Q: A tyrosine at the end of a helix sits amid the site on this target, a DUF4258 domain-containing protein from unclassified Euryarchaeota. The binder is a nanobody, numbered sequentially along its chain.

Target: MIIYKDLKKLKEDVTKLIQDSQYIIQWHHIKPLHPEIEKIDVISTLLYGKYAVDKHVEWRYLSWSKLTLRKKLVRVVFEVRKNNGKKIIVVTAFEEE

Starting nanobody: EVQLVESGGGLVQPGGSLRLSCTASGMISDANLMGWYRQAPGNQRELAATIFPTGIPFYADSVKGRFTISRDKNTVYLQMNSLKPEDTAVYYCHLLEVLDEFSADQYWGQGTQVTVSS

Predicted complex (target, then binder):
């Protein structure tokens, strides 16, 4: 797990990792509970959303935006892991009212 | 206000190709998403393909492997190969212009007819 001290650096790294296709979205986790979430919702939120650190898990991050055609807030929960290079792991994503 | 200028539709035989283009005028924001939705008679408008300024594309399953979206700044291109009668629709250029994390403007082109018929 990679811990970021600066959320601006995190967003820069996430942008590069997305451009390089270095991400995994755990759809088996997301679709059963949140079938409305599409890949475009996740990627647009990671690229254009606001960022924060998870209150309980210091190596987990949140991003959120209200950019979908459904005009609902989308929240993405993710980590950055390093095995053979950095990779984004999207743990879950969902809509809020 | 942003205007979208579309071109490239037409009539082709099954297996043929078309190339659509769309240019956004007056666009200022670097945070956006541009592409095409399509609508066949009696159906809802659906996403065909869209692309970020970074070049990251997204395709509907029905067009994957046949359509290629590309982008040069404020102009997007949709190369449509191996066209099927099921691709017959009005294709609308779409721009999502991000203002901040919680608001965006949407713009739609007037639509261009694509007809795939013998």
């Amino acid at each position: 797990m990679i811990i970021y001290k600066d959320l601006k650096k995190l967003k820069e790294d996430v942008t590069k990792l997305i451009q390089d296709s270095q991400y995994i979205i755990q759809w088996h986790h997301i679709k059963p509970l949140h079938p409305e979430i599409e890949k475009i919702d996740v990627i647009s939120t990671l690229l254009y959303g606001k960022y924060a650190v998870d209150k309980h898990v210091e190596w987990r991050y949140l991003s959120w935006s209200k950019l979908t055609l459904r005009k609902k807030l989308v929240r993405v929960v993710f980590e950055v892991r390093k095995n053979n290079g950095k990779k984004i792991i999207v743990v879950t994503a969902f809509e809020e009212e | 206000e942003v205007q979208l200028v579309e071109s490239g539709g037409g009539l082709v035989q099954p297996g043929g190709s078309l190339r659509l283009s769309c240019t956004a005028s007056g666009m200022i924001s670097d945070a956006n998403l541009m592409g095409w939705y399509r609508q066949a008679p009696g159906n809802q408008r659906e996403l065909a393909a869209t692309i970020f300024p970074t070049g990251i594309p997204f395709y509907a399953d029905s067009v994957k492997g046949r359509f290629t979206i590309s982008r040069d700044k404020n102009t997007v291109y949709l190369q449509m190969n191996s066209l099927k009668p099921e691709d017959t629709a009005v294709y609308y250029c779409h721009l999502l212009e991000v203002l901040d994390e919680f608001s965006a403007d949407q713009y739609w082109g007037q639509g261009t007819q694509v007809t795939v018929s013998s």

How do they meet?

A: Every structure and outcome here comes from prediction, with nothing measured in a lab. The tyrosine, target Tyr48, touches all three binding loops. CDR2 lies against the target's helices, while CDR3 reaches the strands and loop around target Lys66. Each mutant is compared with the template, the best design so far.

Q: Is predicted binding diminished in the D100E, S103P mutant?

A: Yes, sharply. In CDR3, Asp100 only grazes target Leu67, and Ser103 grazes target Lys66 and Leu67. The mutant has no reliable docked structure, so contacts cannot explain the loss, though proline may distort the loop.

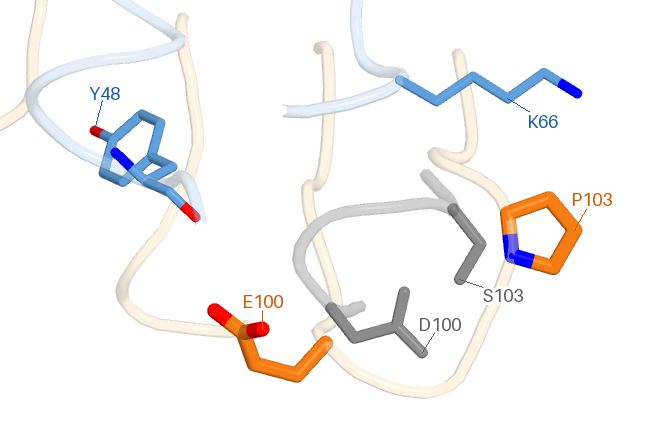
S103P and D100E overlaid on the template's pose near target Tyr48 and Lys66, with old side chains gray, new ones orange and target residues blue. Throughout, dashed lines are the polar contacts of just the one model drawn; the text follows the consensus of the predictions, so the two can differ.

Q: Does A31I with L96D improve predicted binding?

A: No, it is a large regression. CDR1's Ala31 rests on target Tyr48, and CDR3's Leu96 brushes target Leu67. Again, no trustworthy pose emerges. Isoleucine may crowd the tyrosine, or aspartate may bring an unwelcome charge to a greasy surface.

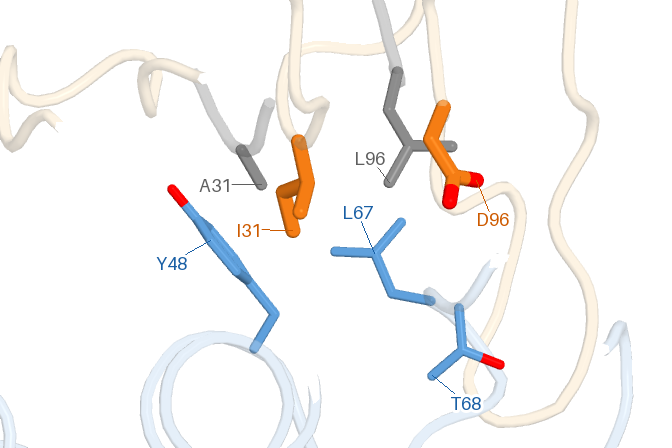
L96D and A31I near target Tyr48, Leu67 and Thr68.

Q: Does I56P with F102L leave predicted affinity intact?

A: No, it drops. CDR2's Ile56 lies against target Ile18 and Gln19, while CDR3's Phe102 nestles among target Lys50, Trp64, Ser65, Lys66 and Leu73. Both patches could suffer, but the mutant cannot be placed with confidence.

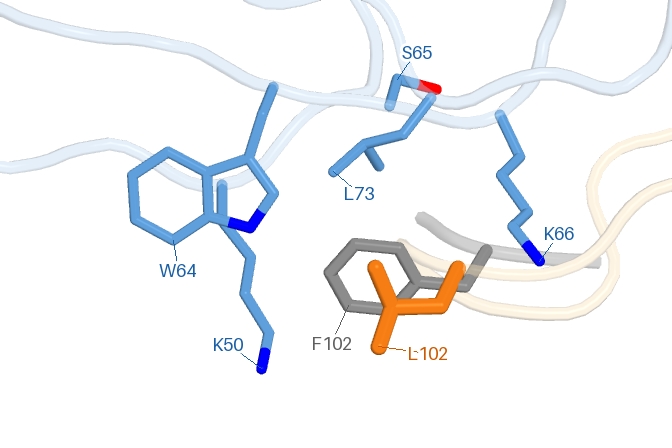
F102L beside target Lys50, Trp64, Ser65, Lys66 and Leu73.

Q: Tell me what D30S with F102Q does to predicted affinity.

A: It leaves it about unchanged, and the template stays. Ser30 in CDR1 grazes target Tyr48, where aspartate has no steady contact. Gln102 keeps only target Lys66 among the phenylalanine's partners, while binder Glu101 picks up target Ser65. The ring is apparently dispensable in this setting.

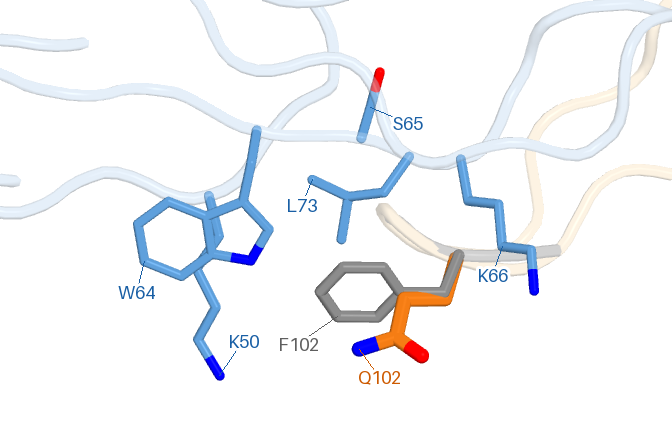
F102Q beside target Lys50, Trp64, Ser65, Lys66 and Leu73.

Q: Is T54V with E101P a predicted gain, loss or neutral?

A: A large gain, and this becomes the template. In CDR2, Val54 settles against target Gln19, which threonine hardly reaches, although binder Ile56 loses that contact. Pro101, like glutamate, touches target Gly49 and Lys50 and makes a backbone hydrogen bond with target Lys66. Proline may hold CDR3 in its binding shape, but valine's closer packing could matter as much.

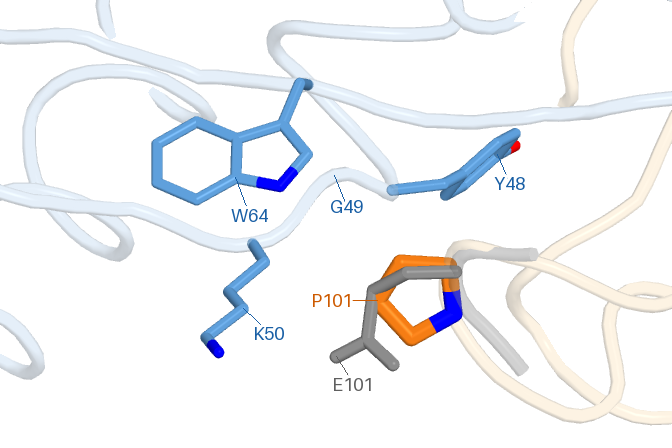
E101P beside target Tyr48, Gly49, Lys50 and Trp64.

Q: Suppose F102A and Q106L come in. What happens to predicted binding?

A: It falls steeply. Ala102 gives up the ring's broad contact and merely skims target Lys66. Leu106 in CDR3 gains target Leu69, where glutamine has no steady partner in this template. Alanine may leave too much space empty, though glutamine's earlier tolerance at 102 cautions against blaming ring loss alone.

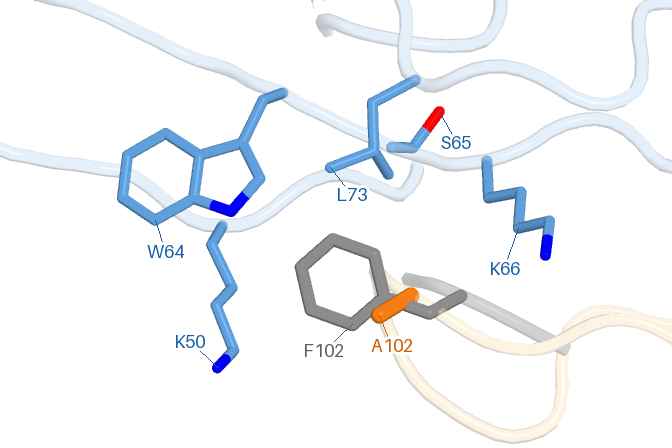
F102A beside target Lys50, Trp64, Ser65, Lys66 and Leu73.

Q: Is predicted binding diminished by N32W with L33R?

A: No, it is greatly enhanced, and both CDR1 substitutions join the template. Arg33 keeps leucine's contact with target Ile40 and adds a hydrogen bond to target Ser44. Its long stem and polar tip seem to suit that mixed surface. Trp32 has no steady contact and loses asparagine's backbone bond to target Tyr48, but binder Val54 now makes one, and binder Pro53 leans on the tyrosine. Tryptophan could be helping indirectly.

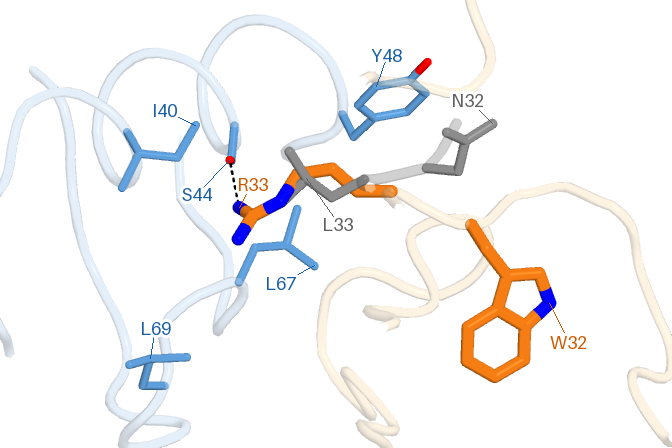
L33R and N32W near target Ile40, Ser44, Tyr48, Leu67 and Leu69.

Q: Is the F52I, F58I, V98F, P101A mutant a predicted improvement?

A: No, a severe regression. In CDR2, Phe52 spans target Ile40, Ile43, Ser44, Leu47 and Tyr48, whereas isoleucine reaches only the last two. Ile58 keeps target Ile40 and Ile43 but drops Lys39. In CDR3, Phe98 has valine's partners, target Tyr48 and Leu67, while Ala101 loses both. Binder Arg33 also loses its bond to target Ser44. Thinner coverage of the helix is one plausible cause among several.

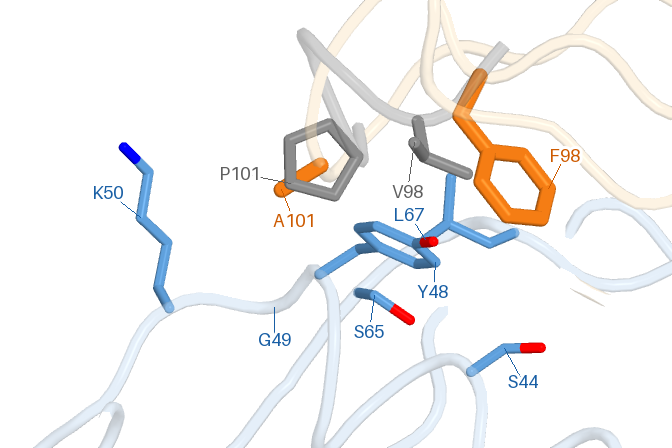
P101A and V98F near target Ser44, Tyr48, Gly49, Lys50, Ser65 and Leu67.

Q: Does predicted affinity survive P53V with F102Y?

A: No, it drops heavily. Val53 in CDR2 slips away from target Tyr48, and binder Val54 loses its backbone bond there. Tyr102 touches target Lys50, Lys66 and Leu73 but no longer Trp64 or Ser65. The added hydroxyl may shift the ring, or removing proline may loosen CDR2.

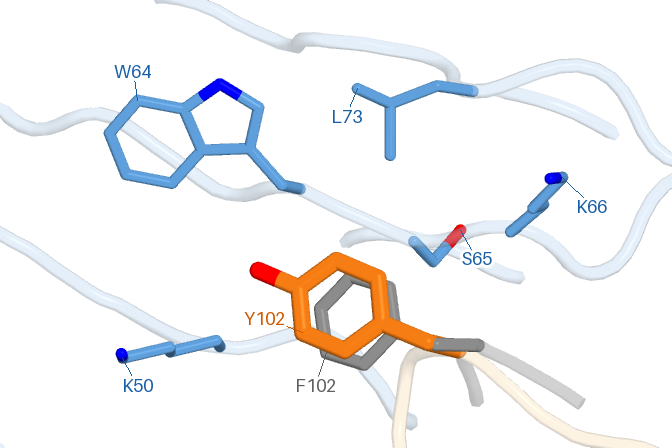
F102Y beside target Lys50, Trp64, Ser65, Lys66 and Leu73.

Q: What does E97R with Q106I do to predicted affinity?

A: It lowers it. In CDR3, Glu97 grazes target Leu67, and arginine finds no steady partner. Ile106 touches target Leu69 but cannot make the hydrogen bond that glutamine now forms with target Thr68's backbone. Binder Ala104 also leaves target Lys66 and Leu67. Both mutants with a hydrophobic residue at 106 fare worse, suggesting that a polar tip suits this spot.

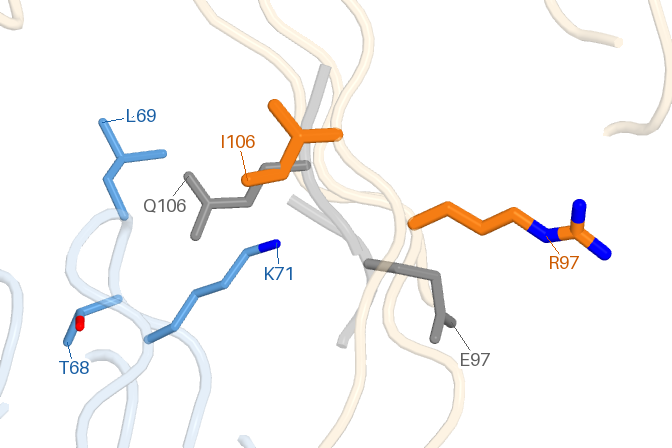
Q106I and E97R near target Thr68, Leu69 and Lys71.

Q: Label D30P, P53D, I56V and F58I together as a predicted gain, loss or neutral.

A: Gain, and all four enter the template. Asp53 replaces proline's packing against target Tyr48 with a hydrogen bond. Val56 touches target Ile18 and Gln19, where isoleucine touches Gln19 and Leu47. Ile58 keeps all of phenylalanine's partners, and position 30 still has no steady contact. Binder Trp32 now bonds to target Tyr48 through its backbone as binder Val54 lets go, and binder Arg33 adds a bond to target Leu67's backbone. These polar links may explain the gain, though no substitution can claim it alone.

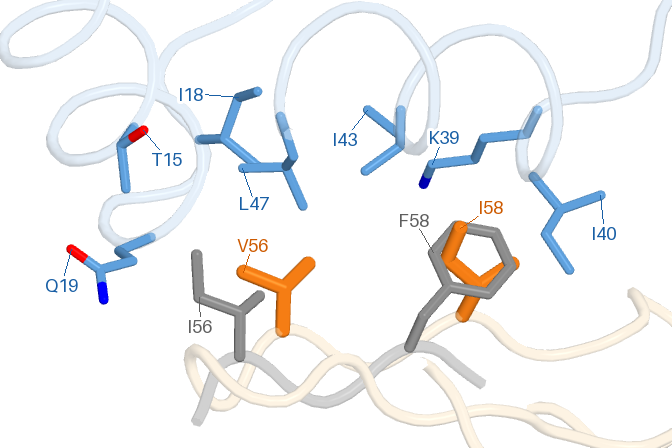
F58I and I56V near target Thr15, Ile18, Gln19, Lys39, Ile40, Ile43 and Leu47.

Q: With R33H, D53L, V56L and L96S, what happens to predicted binding?

A: It decreases greatly. His33 loses both of arginine's hydrogen bonds, probably for lack of reach. Leu53 cannot bond to target Tyr48, Leu56 keeps target Ile18 but loses Gln19, and Ser96 only skims target Leu67, against which leucine now packs. All three loops lose contact at once.

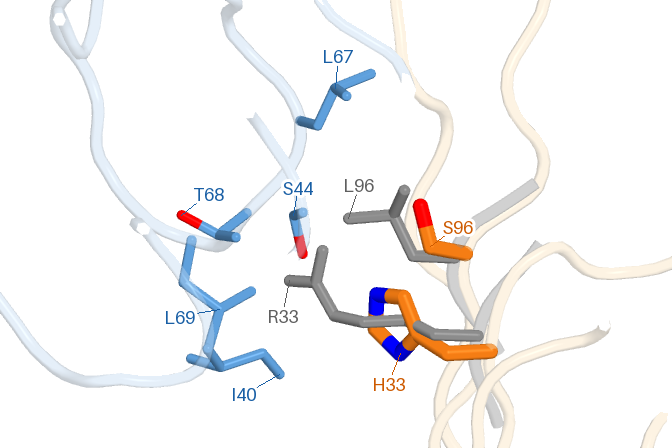
R33H and L96S near target Ile40, Ser44, Leu67, Thr68 and Leu69.

Q: Is predicted binding diminished in the F52Y, S103G mutant?

A: Yes, diminished. Tyr52 keeps phenylalanine's packing and even adds hydrogen bonds to target Ile40's backbone and Ser44. Gly103, like serine, just grazes the target. However, binder Arg33 loses its bond to target Leu67, and binder His94 and Gln106 lose their respective contact and bond with target Leu69. The hydroxyl may displace the binder, or glycine may slacken CDR3.

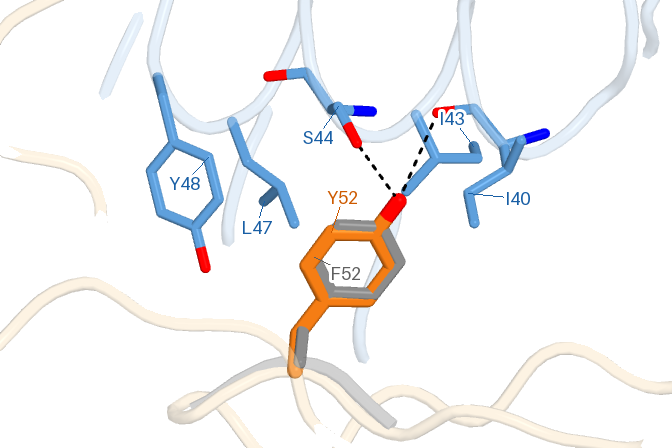
F52Y among target Ile40, Ile43, Ser44, Leu47 and Tyr48.

Q: Does D53V with L96I improve predicted binding?

A: No, it is a regression. Val53 forfeits the hydrogen bond to target Tyr48. Ile96 leaves target Leu67 and only brushes Leu69, so shape may matter here as well as hydrophobicity. Binder Arg33 and Gln106 lose their bonds to that loop's backbone, and binder Lys64 approaches the like charge of target Lys39.

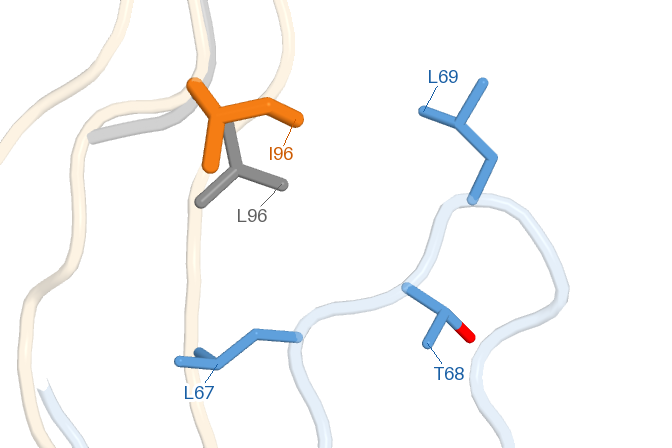
L96I near target Leu67, Thr68 and Leu69.

Q: Does R33S with D53W leave predicted affinity intact?

A: No, it falls sharply. Ser33 has no steady contact, surrendering target Ile40, Ser44 and Leu67. Trp53, for all its size, hardly meets target Tyr48. Bulk seems a poor replacement for aspartate's hydrogen bond, though the two losses cannot be separated.

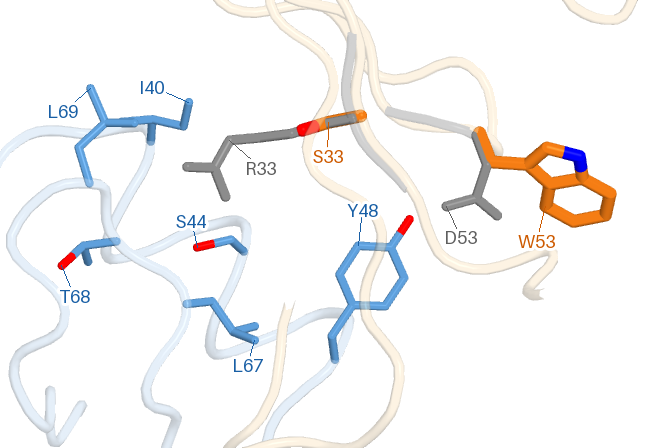
R33S and D53W near target Ile40, Ser44, Tyr48, Leu67, Thr68 and Leu69.

Q: Tell me what R33G with P101A does to predicted affinity.

A: It lowers it. Gly33 loses every contact arginine makes. Ala101 retains target Gly49 and the backbone bond with target Lys66, but loses Tyr48 and Lys50. That bond persists with glutamate, proline and alanine, so any advantage of proline probably lies in packing or stiffness.

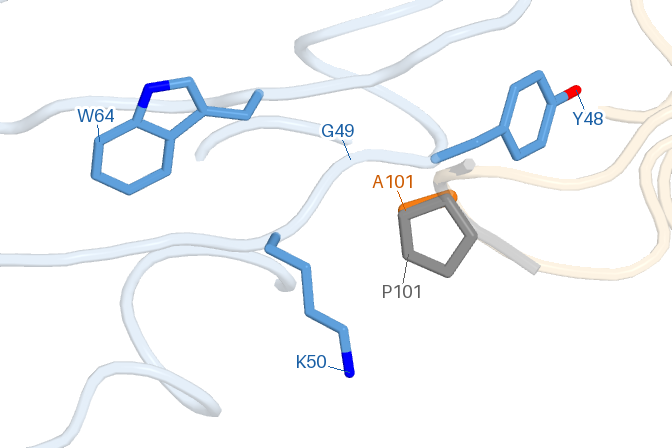
P101A beside target Tyr48, Gly49, Lys50 and Trp64.

Q: Which design comes out best?

A: The template carrying D30P, N32W, L33R, P53D, T54V, I56V, F58I and E101P. It is predicted to bind far better than the start, with a confidently modelled interface.

Final nanobody: EVQLVESGGGLVQPGGSLRLSCTASGMISPAWRMGWYRQAPGNQRELAATIFDVGVPIYADSVKGRFTISRDKNTVYLQMNSLKPEDTAVYYCHLLEVLDPFSADQYWGQGTQVTVSS

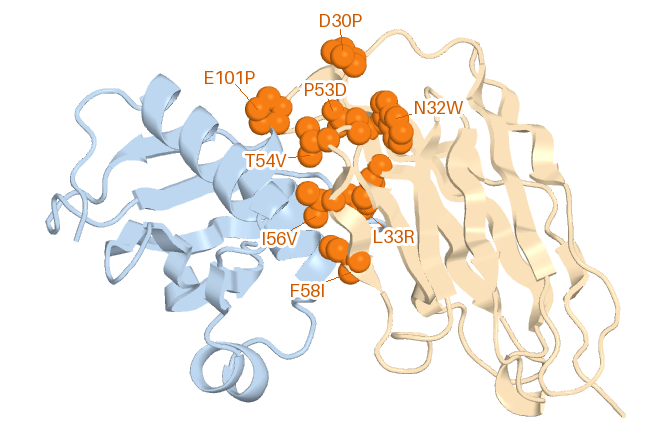
The whole final complex, with the target pale blue, the binder pale orange and side chains that differ from the start as orange spheres.

Q: What does this target want from a binder?

A: The predictions favor surrounding target Tyr48 with compact residues, binder Ala31, Val98 and Pro101, plus hydrogen bonds from Asp53 and the backbone of Trp32. Against the helices, they favor binder Phe52 with aliphatic side chains at 54, 56 and 58. Binder Arg33 supplies the length and polar tip to bridge target Ser44 and Leu67.

In CDR3, they favor Leu96 against target Leu67, Pro101's backbone paired with target Lys66, Phe102 beside target Trp64, and Gln106 bonding to target Leu69's backbone.

They argue against shorter residues at binder position 33, valine or bulkier hydrophobic residues at 53, hydrophobic residues at 106, and tyrosine at 52 or 102. Because the substitutions come in groups, each preference is an inference.